A methionine on an exposed helix of cofilin, an actin-binding protein, sits in the middle of the site addressed here by a 67-residue minibinder. The structures are computed models, so every effect on binding is a prediction rather than a measurement.

Cofilin sequence: MEYVLLSRSGVAVADASLGAFNDLKLGKKYKFIIFKLNDSKTEIVVEETSTEQDYDAFLEKLPENDCKYAIYDFEYEIGNGEGKRSKIVFFTWSPDTAPIRAKMVYASSKDALRKALNGISTDIQGTDFSEVAYESVLETVSRGAGSH

Starting binder: QKPHIYAKYFFKSPNIFRVQFNFYDEKTGEYYPQPIDIAVSKLSKEDYEFLKEIVKLFNERARRAAQ

Co-folded model of the target and the binder:
Amino acid sequence: MEYVLLSRSGVAVADASLGAFNDLKLGKKYKFIIFKLNDSKTEIVVEETSTEQDYDAFLEKLPENDCKYAIYDFEYEIGNGEGKRSKIVFFTWSPDTAPIRAKMVYASSKDALRKALNGISTDIQGTDFSEVAYESVLETVSRGAGSH
Amino acid sequence: QKPHIYAKYFFKSPNIFRVQFNFYDEKTGEYYPQPIDIAVSKLSKEDYEFLKEIVKLFNERARRAAQ
Repeated sequence: MEYVLLSRSGVAVADASLGAFNDLKLGKKYKFIIFKLNDSKTEIVVEETSTEQDYDAFLEKLPENDCKYAIYDFEYEIGNGEGKRSKIVFFTWSPDTAPIRAKMVYASSKDALRKALNGISTDIQGTDFSEVAYESVLETVSRGAGSH
Repeated sequence: QKPHIYAKYFFKSPNIFRVQFNFYDEKTGEYYPQPIDIAVSKLSKEDYEFLKEIVKLFNERARRAAQ
């Protein structure tokens, strides 16, 4: 019943979620944000914000048995001596060991969050940690959208 | 005519059931698929019926939003 209602009416994006994203994007206040669906599956809310610069700190927030969304302000070096670039990366974390119903609800709700967040350059779905490893993401962001 | 989103389900192979959402990114003007693959061995009858119903209801909502 709960999942049926969510599919009919869609999910909302909490004002705090939009605020945290803008603080990351415009204010450079956060390195990453973890989002989740609230208990009733009616709204996408902030679970955590962080200023931790170590990418492994971000990976530790991704549970083995549950789904999340995330935003990461991903910095990387361009070529030799060209300085750093940053790209805003959107993650859908949907590990194989997550409950099937959770995977479905997060997949069907993704579009609502994605449309509310302006300025995302890269969209990654992770089903295991190899797909979201630093080197995998670096390859994607440095090669996507014409390497810029 | 407005682009619209939709979902479908099918057996990708005898051992893999797929539900695929096809979203539209207005910023790039392209559709992007979001598949969820589920091993048939992990798929209970109850979950199978649930997934089919969710796809049906998702598509009903998407059609209404496109009108």

That methionine is Met104. The starting binder, our first running best, meets it and its neighbors with strands 2 and 3 and helix 1. Every change is made in the binder, and each variant is built from and compared with the running best, which only a better variant replaces.

Problem: What happens with F21L in strand 2 and F58Q in helix 1?

Solution: The predicted effect is negative. Phe21 covers cofilin's Met104, Ala107 and Ser108, whereas leucine no longer reaches the methionine. Gln58 gives up Phe58's contact with target Ser108. Reduced nonpolar coverage of the helix probably matters, though neither change can be blamed alone.

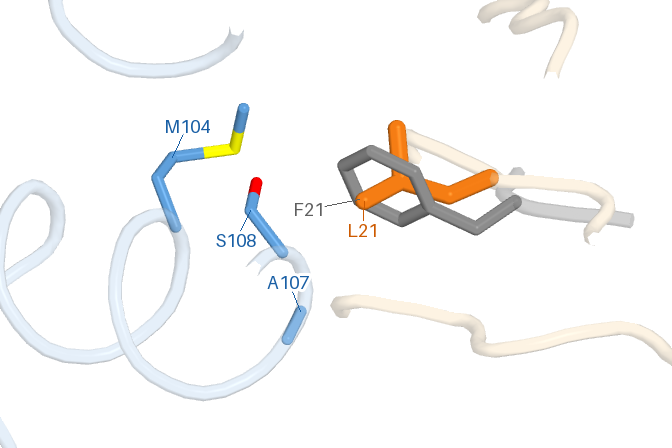
F21L beside cofilin's Met104, Ala107 and Ser108, with the old side chain gray, the new one orange and target residues blue. Only one of the repeated predictions is pictured each time, with dashes for its possible hydrogen bonds; some don't hold up in repeat predictions, and the text doesn't count them.

Problem: How do L57E and R61Q, both in helix 1, fare?

Solution: They are predicted to be tolerated, without improvement. Leu57 only grazes target Ser7, while Glu57 rests against target Tyr3. Gln61 stays against cofilin's Ser7 but lacks the arginine's hydrogen bond to the target backbone at Leu6.

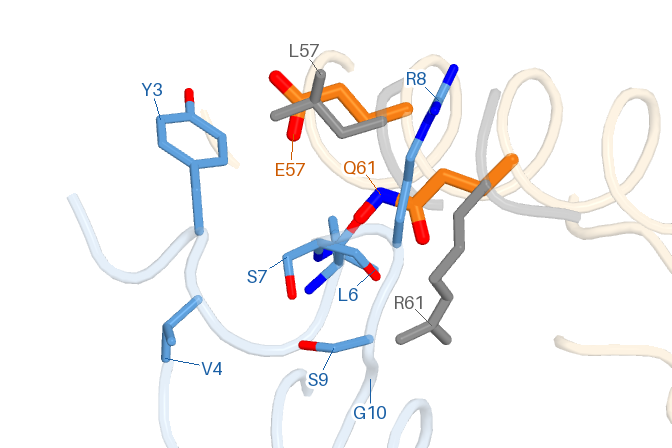
L57E and R61Q near cofilin's Tyr3, Leu6 and Ser7.

Problem: What does E53M do in helix 1?

Solution: The predicted effect is neutral. Neither glutamate nor methionine makes a lasting contact with cofilin, which may be why removing the charge matters little.

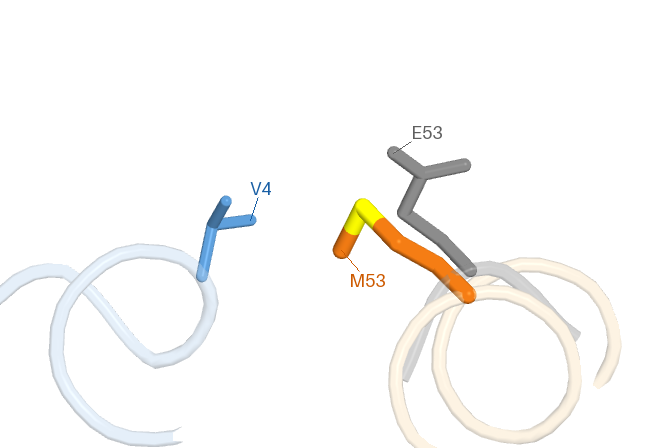
E53M with cofilin's Val4.

Problem: What follows from reversing a helix 1 charge with D47R?

Solution: A large predicted loss follows. Asp47 forms a salt bridge with target Arg101, and an arginine would put two positive charges together. Repulsion is plausible, but the variant cannot be placed reliably on cofilin, so its contacts are unknown.

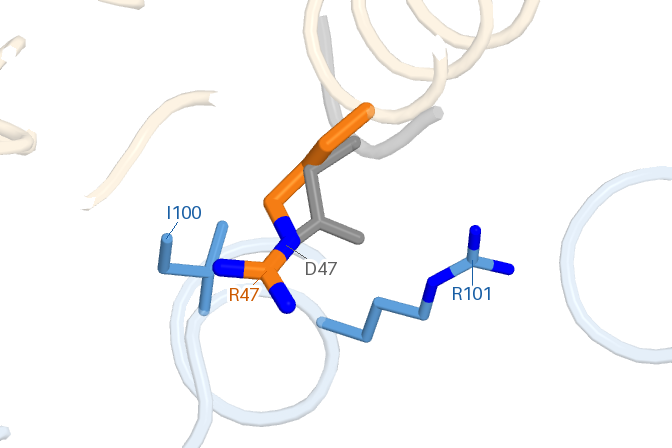
D47R laid onto the earlier design's pose, beside cofilin's Ile100 and Arg101.

Problem: How does F21Q in strand 2 combine with E53D in helix 1?

Solution: The pair is predicted to be severely damaging, and no dependable binding arrangement emerges. Glu53 has no regular partner, while Phe21 lies across target Met104, Ala107 and Ser108. Trading that ring for a polar amide is the likelier cause, although it is not tested alone.

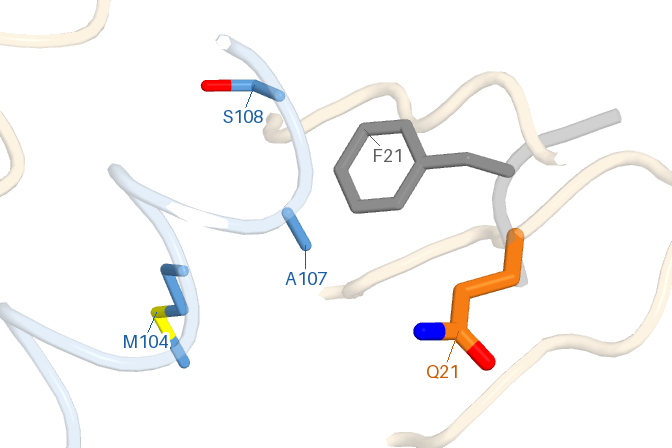
F21Q with cofilin's Met104, Ala107 and Ser108.

Problem: What comes of L43Y in a loop together with F50K in helix 1?

Solution: This variant underperforms in silico. Tyr43 reaches target Ile100, which Leu43 does not, but Lys50 loses Phe50's packing against target Tyr3 and Arg101. A positive side chain may be a poor substitute for a ring beside that arginine, though the two changes cannot be separated.

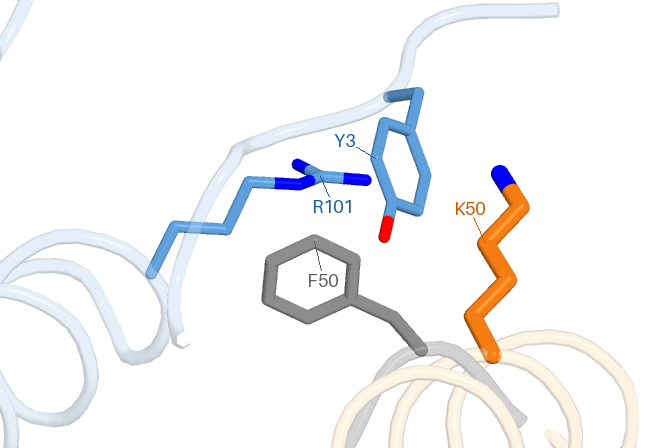
F50K near cofilin's Tyr3 and Arg101.

Problem: What is the effect of I36V in strand 3 with L57D in helix 1?

Solution: The predicted effect is positive, and both changes enter the running best. Ile36 touches target Lys103 and Ala107, while the smaller valine touches Lys103 and Met104. Position 57 merely brushes target Ser7 before and after. Elsewhere, binder Phe23 gains target Ser108 and binder Tyr32 gains target Arg114. The strands may settle more comfortably, but the credit belongs to the pair.

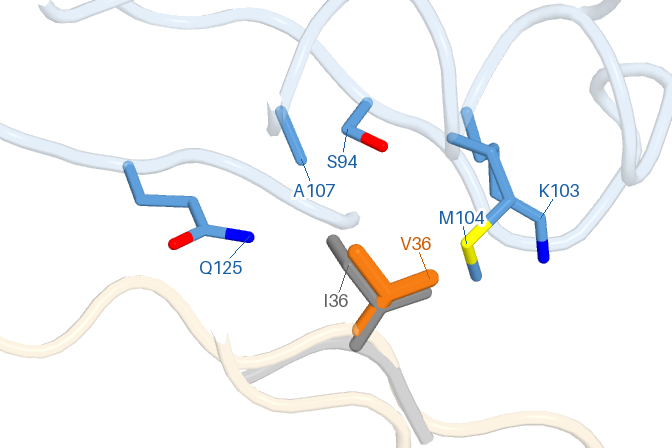
I36V among cofilin's Lys103, Met104 and Ala107.

Problem: How does V36S behave at the same strand position?

Solution: It brings a predicted loss. Serine keeps valine's contact with target Met104 but not with Lys103, and binder Tyr32 loses its hydrogen bond to target Asp111. A small hydroxyl group probably fits these hydrocarbon-rich side chains less well than valine's nonpolar branches.

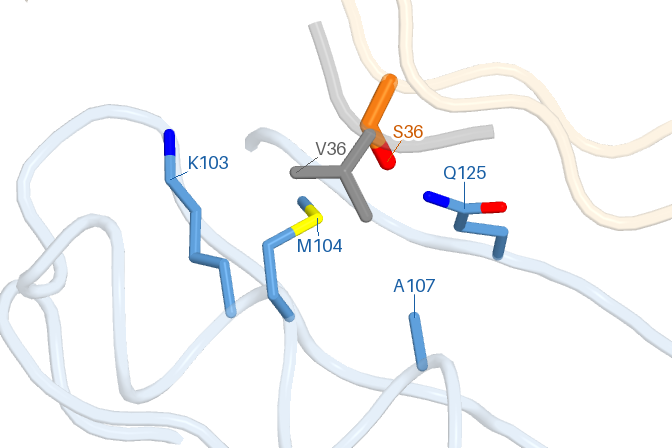
V36S beside cofilin's Lys103 and Met104.

Problem: What happens when R61A shortens a helix 1 side chain?

Solution: The variant performs about the same in silico. In the running best, Arg61 lies against target Ser7 and Arg8 and hydrogen-bonds to the latter's backbone. Alanine only skims target Leu6, suggesting that the flexible arginine's contacts add little overall.

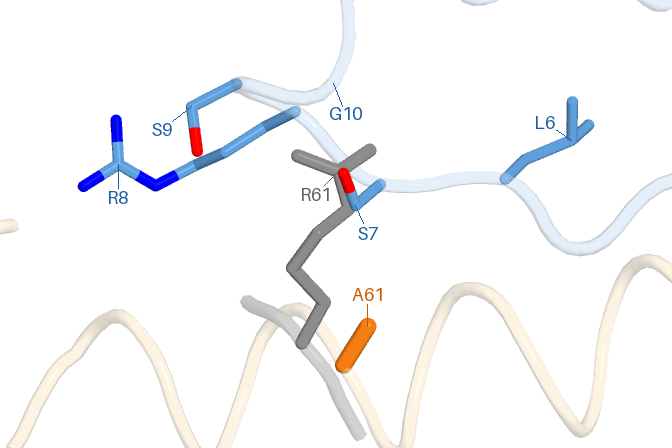
R61A near cofilin's Leu6, Ser7 and Arg8.

Problem: What does D47Y do in helix 1?

Solution: It is predicted to be damaging. Asp47 sits only at the fringe of target Ile100 and Arg101 in this model. Tyrosine packs against Ile100, while binder Leu51 loses that contact. Removing a negative charge near the arginine may be costly even without a steady salt bridge.

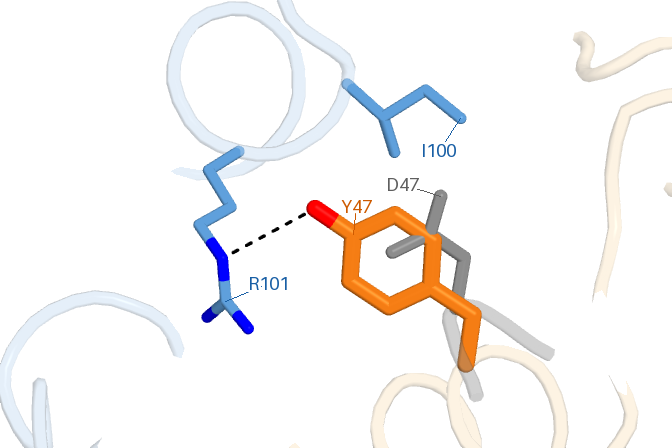
D47Y beside cofilin's Ile100 and Arg101.

Problem: How does the binder respond to L51G in helix 1?

Solution: The change is predicted to be advantageous and joins the running best. Leu51 presses on target Ile100 and Met104, whereas glycine hardly reaches Met104. Its neighbors step in: Asp47 gains target Ile100, and Phe50 gains target Met104 and Val105. Glycine usually destabilizes helices, so the benefit may come from making room for those neighbors.

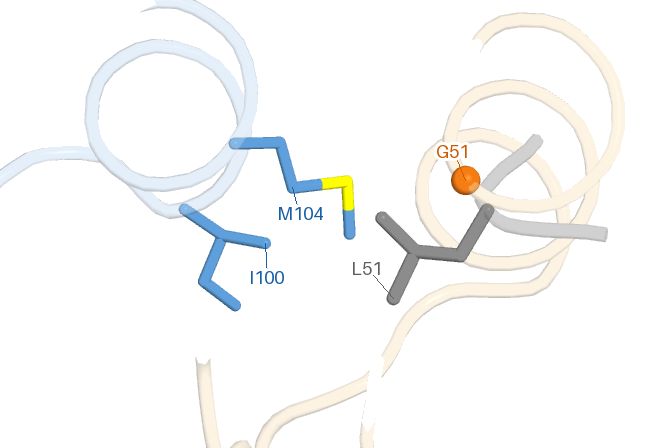
L51G facing cofilin's Ile100 and Met104.

Problem: What results from two helix 1 methionines, D47M and G51M?

Solution: The result is a predicted loss. Met47 retains contact with target Ile100 but cannot form the aspartate's salt bridge to Arg101. Met51 reaches target Ile100 and Met104, while binder Phe50 loses target Met104 and Val105. Both lost charge and renewed crowding could contribute.

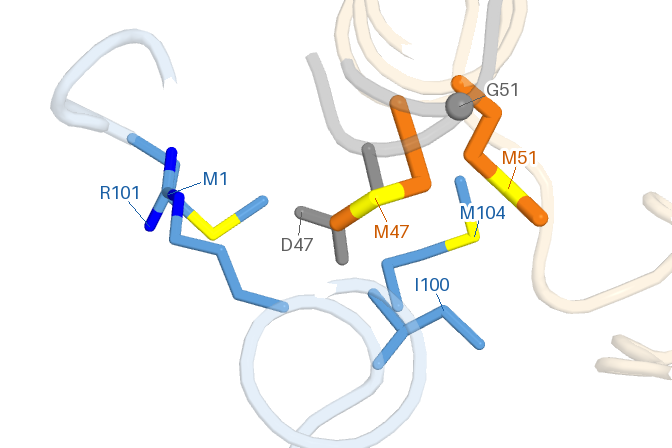
D47M and G51M with cofilin's Ile100, Arg101 and Met104.

Problem: What happens when Y32F removes a hydroxyl from strand 3?

Solution: The prediction is essentially unchanged. Tyr32's hydrogen bond to target Asp111 disappears, and phenylalanine leans on target Arg114 and Asp123 instead. The new packing may offset the lost polar contact.

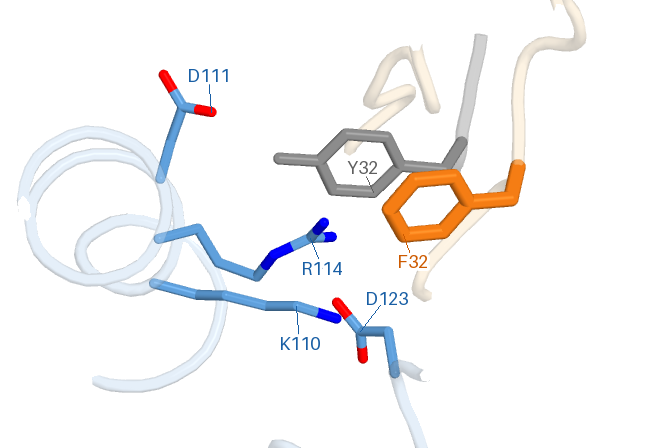
Y32F near cofilin's Asp111, Arg114 and Asp123.

Problem: How does V36Y fare in strand 3?

Solution: It underperforms by a wide margin in silico. Tyrosine leaves valine's target partners, Lys103 and Met104, for Ala107 and Gln125, hydrogen-bonding to the latter. Binder Asp25 loses its salt bridge to target Arg114, and binder Tyr32 its bond to target Asp111. The ring seems too bulky for the valine's place.

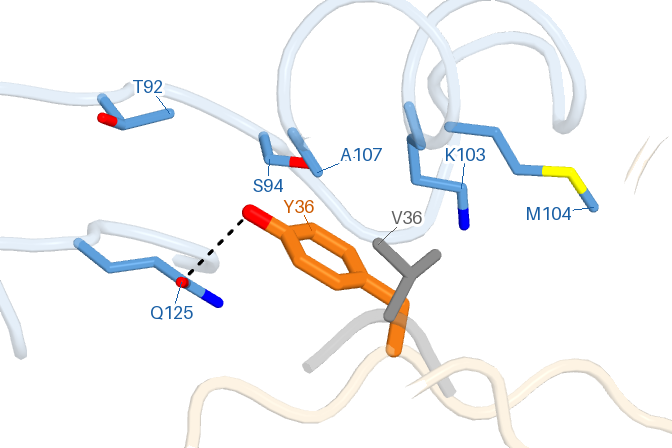
V36Y among cofilin's Lys103, Met104, Ala107 and Gln125.

Problem: What is the effect of R61Y in helix 1?

Solution: This variant outperforms the running best in silico and replaces it. Arg61 lies along cofilin's loop at Arg8, Ser9 and Gly10. Tyrosine keeps the last two and also reaches the target helix, packing against Asp111 and Ala112 and hydrogen-bonding to Asp111 and the Ala112 backbone. A rigid ring with a polar tip appears well suited to spanning loop and helix.

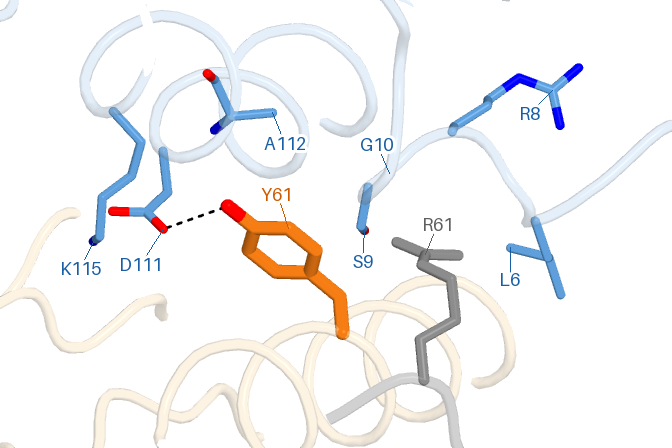
R61Y with cofilin's Ser9, Gly10, Asp111 and Ala112.

Problem: What does Q34W do in strand 3?

Solution: It is predicted to be tolerated, with no advantage. Gln34 hydrogen-bonds to target Lys110 and touches Gln125. Tryptophan lacks that bond but spreads over cofilin's Thr92, Lys110, Ile124 and Gln125, apparently an even trade.

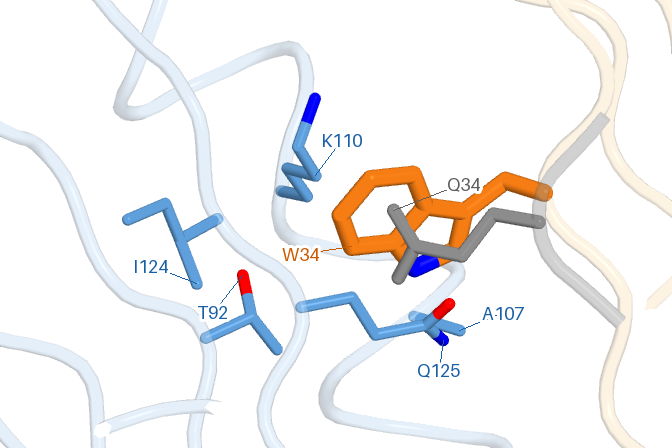
Q34W beside cofilin's Thr92, Lys110, Ile124 and Gln125.

Problem: How do D57E and Y61E act together in helix 1?

Solution: Their predicted effect is neutral, so neither is kept. Glu57 contacts target Ser7, which Asp57 only grazes. Glu61 retains target Ser9 but loses the tyrosine's links to the helix. The binder also shifts, bringing its Phe23 onto target Ser108 and Asp111 and bonding its Tyr24 backbone to target Lys115. This rearrangement may compensate for the missing ring.

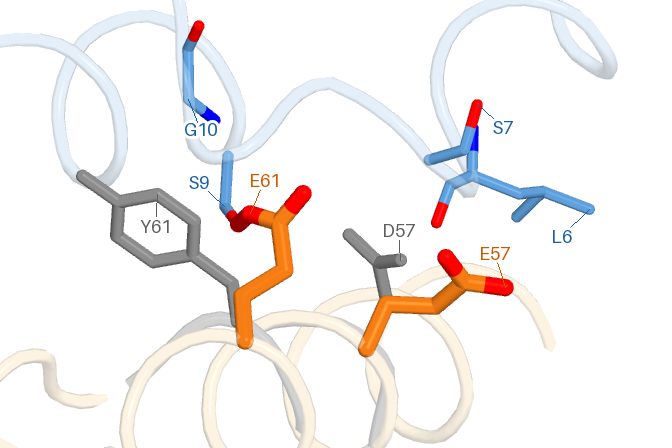
D57E and Y61E near cofilin's Ser7 and Ser9, with the old binder laid onto the new pose.

Problem: What comes of D57H in helix 1?

Solution: The predicted effect is negative. Asp57 lightly brushes target Ser7, Arg8 and Ser9, while histidine settles against target Leu6. Farther away, binder Tyr32 loses its hydrogen bond to target Lys110, but binder Asp25 regains its salt bridge to target Arg114. These mixed contacts do not clearly explain the loss.

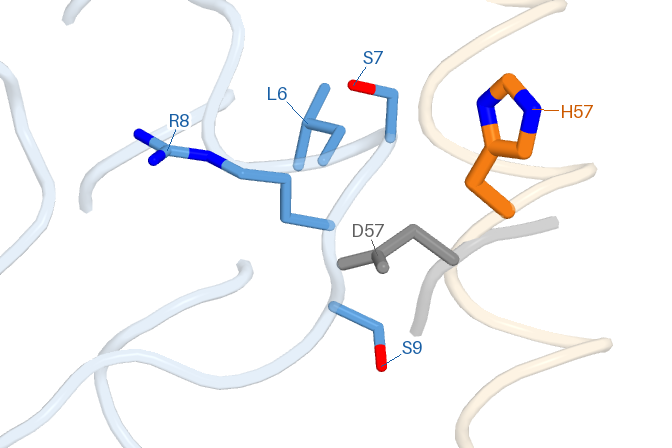
D57H beside cofilin's Leu6, Ser7, Arg8 and Ser9.

The best design overall carries I36V, L51G, L57D and R61Y. It far outperforms the starting binder in silico, and its interface is modeled with confidence.

Final binder: QKPHIYAKYFFKSPNIFRVQFNFYDEKTGEYYPQPVDIAVSKLSKEDYEFGKEIVKDFNEYARRAAQ

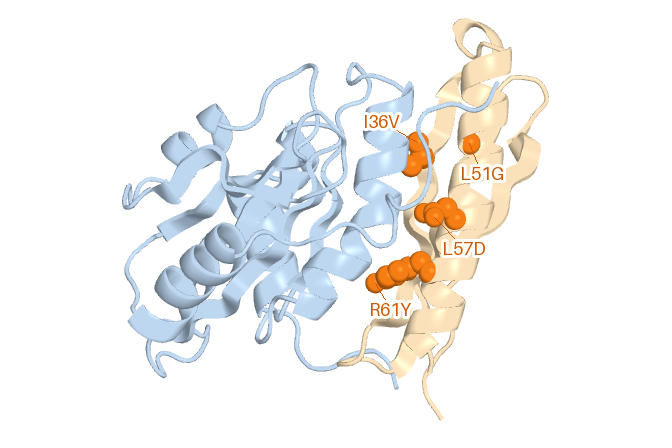
The final complex, with cofilin pale blue, the binder pale orange and side chains that differ from the start as orange spheres.

The predictions favor a binder that covers cofilin's helix from Ile100 to Ser108 with nonpolar side chains, here Val19, Phe21, Val36 and Ile38 from the strands and Phe50, Ile54 and Phe58 from helix 1. The three rings look worth keeping, although they are replaced only in paired changes. Fit appears to count for more than bulk: binder position 36 suits a compact hydrophobic residue rather than serine or tyrosine, and position 51 does better with glycine than leucine.

Around this core, the predictions favor aspartate at binder position 47, facing target Arg101, and tyrosine over arginine at 61, although glutamates at both 57 and 61 do about as well in a shifted pose. Binder positions 32 and 34 can trade hydrogen bonds for aromatic packing, and 53 accepts methionine. The choices to avoid are histidine at 57, polar replacements for the core phenylalanines and, above all, a bulky ring at 36 or a positive charge at 47.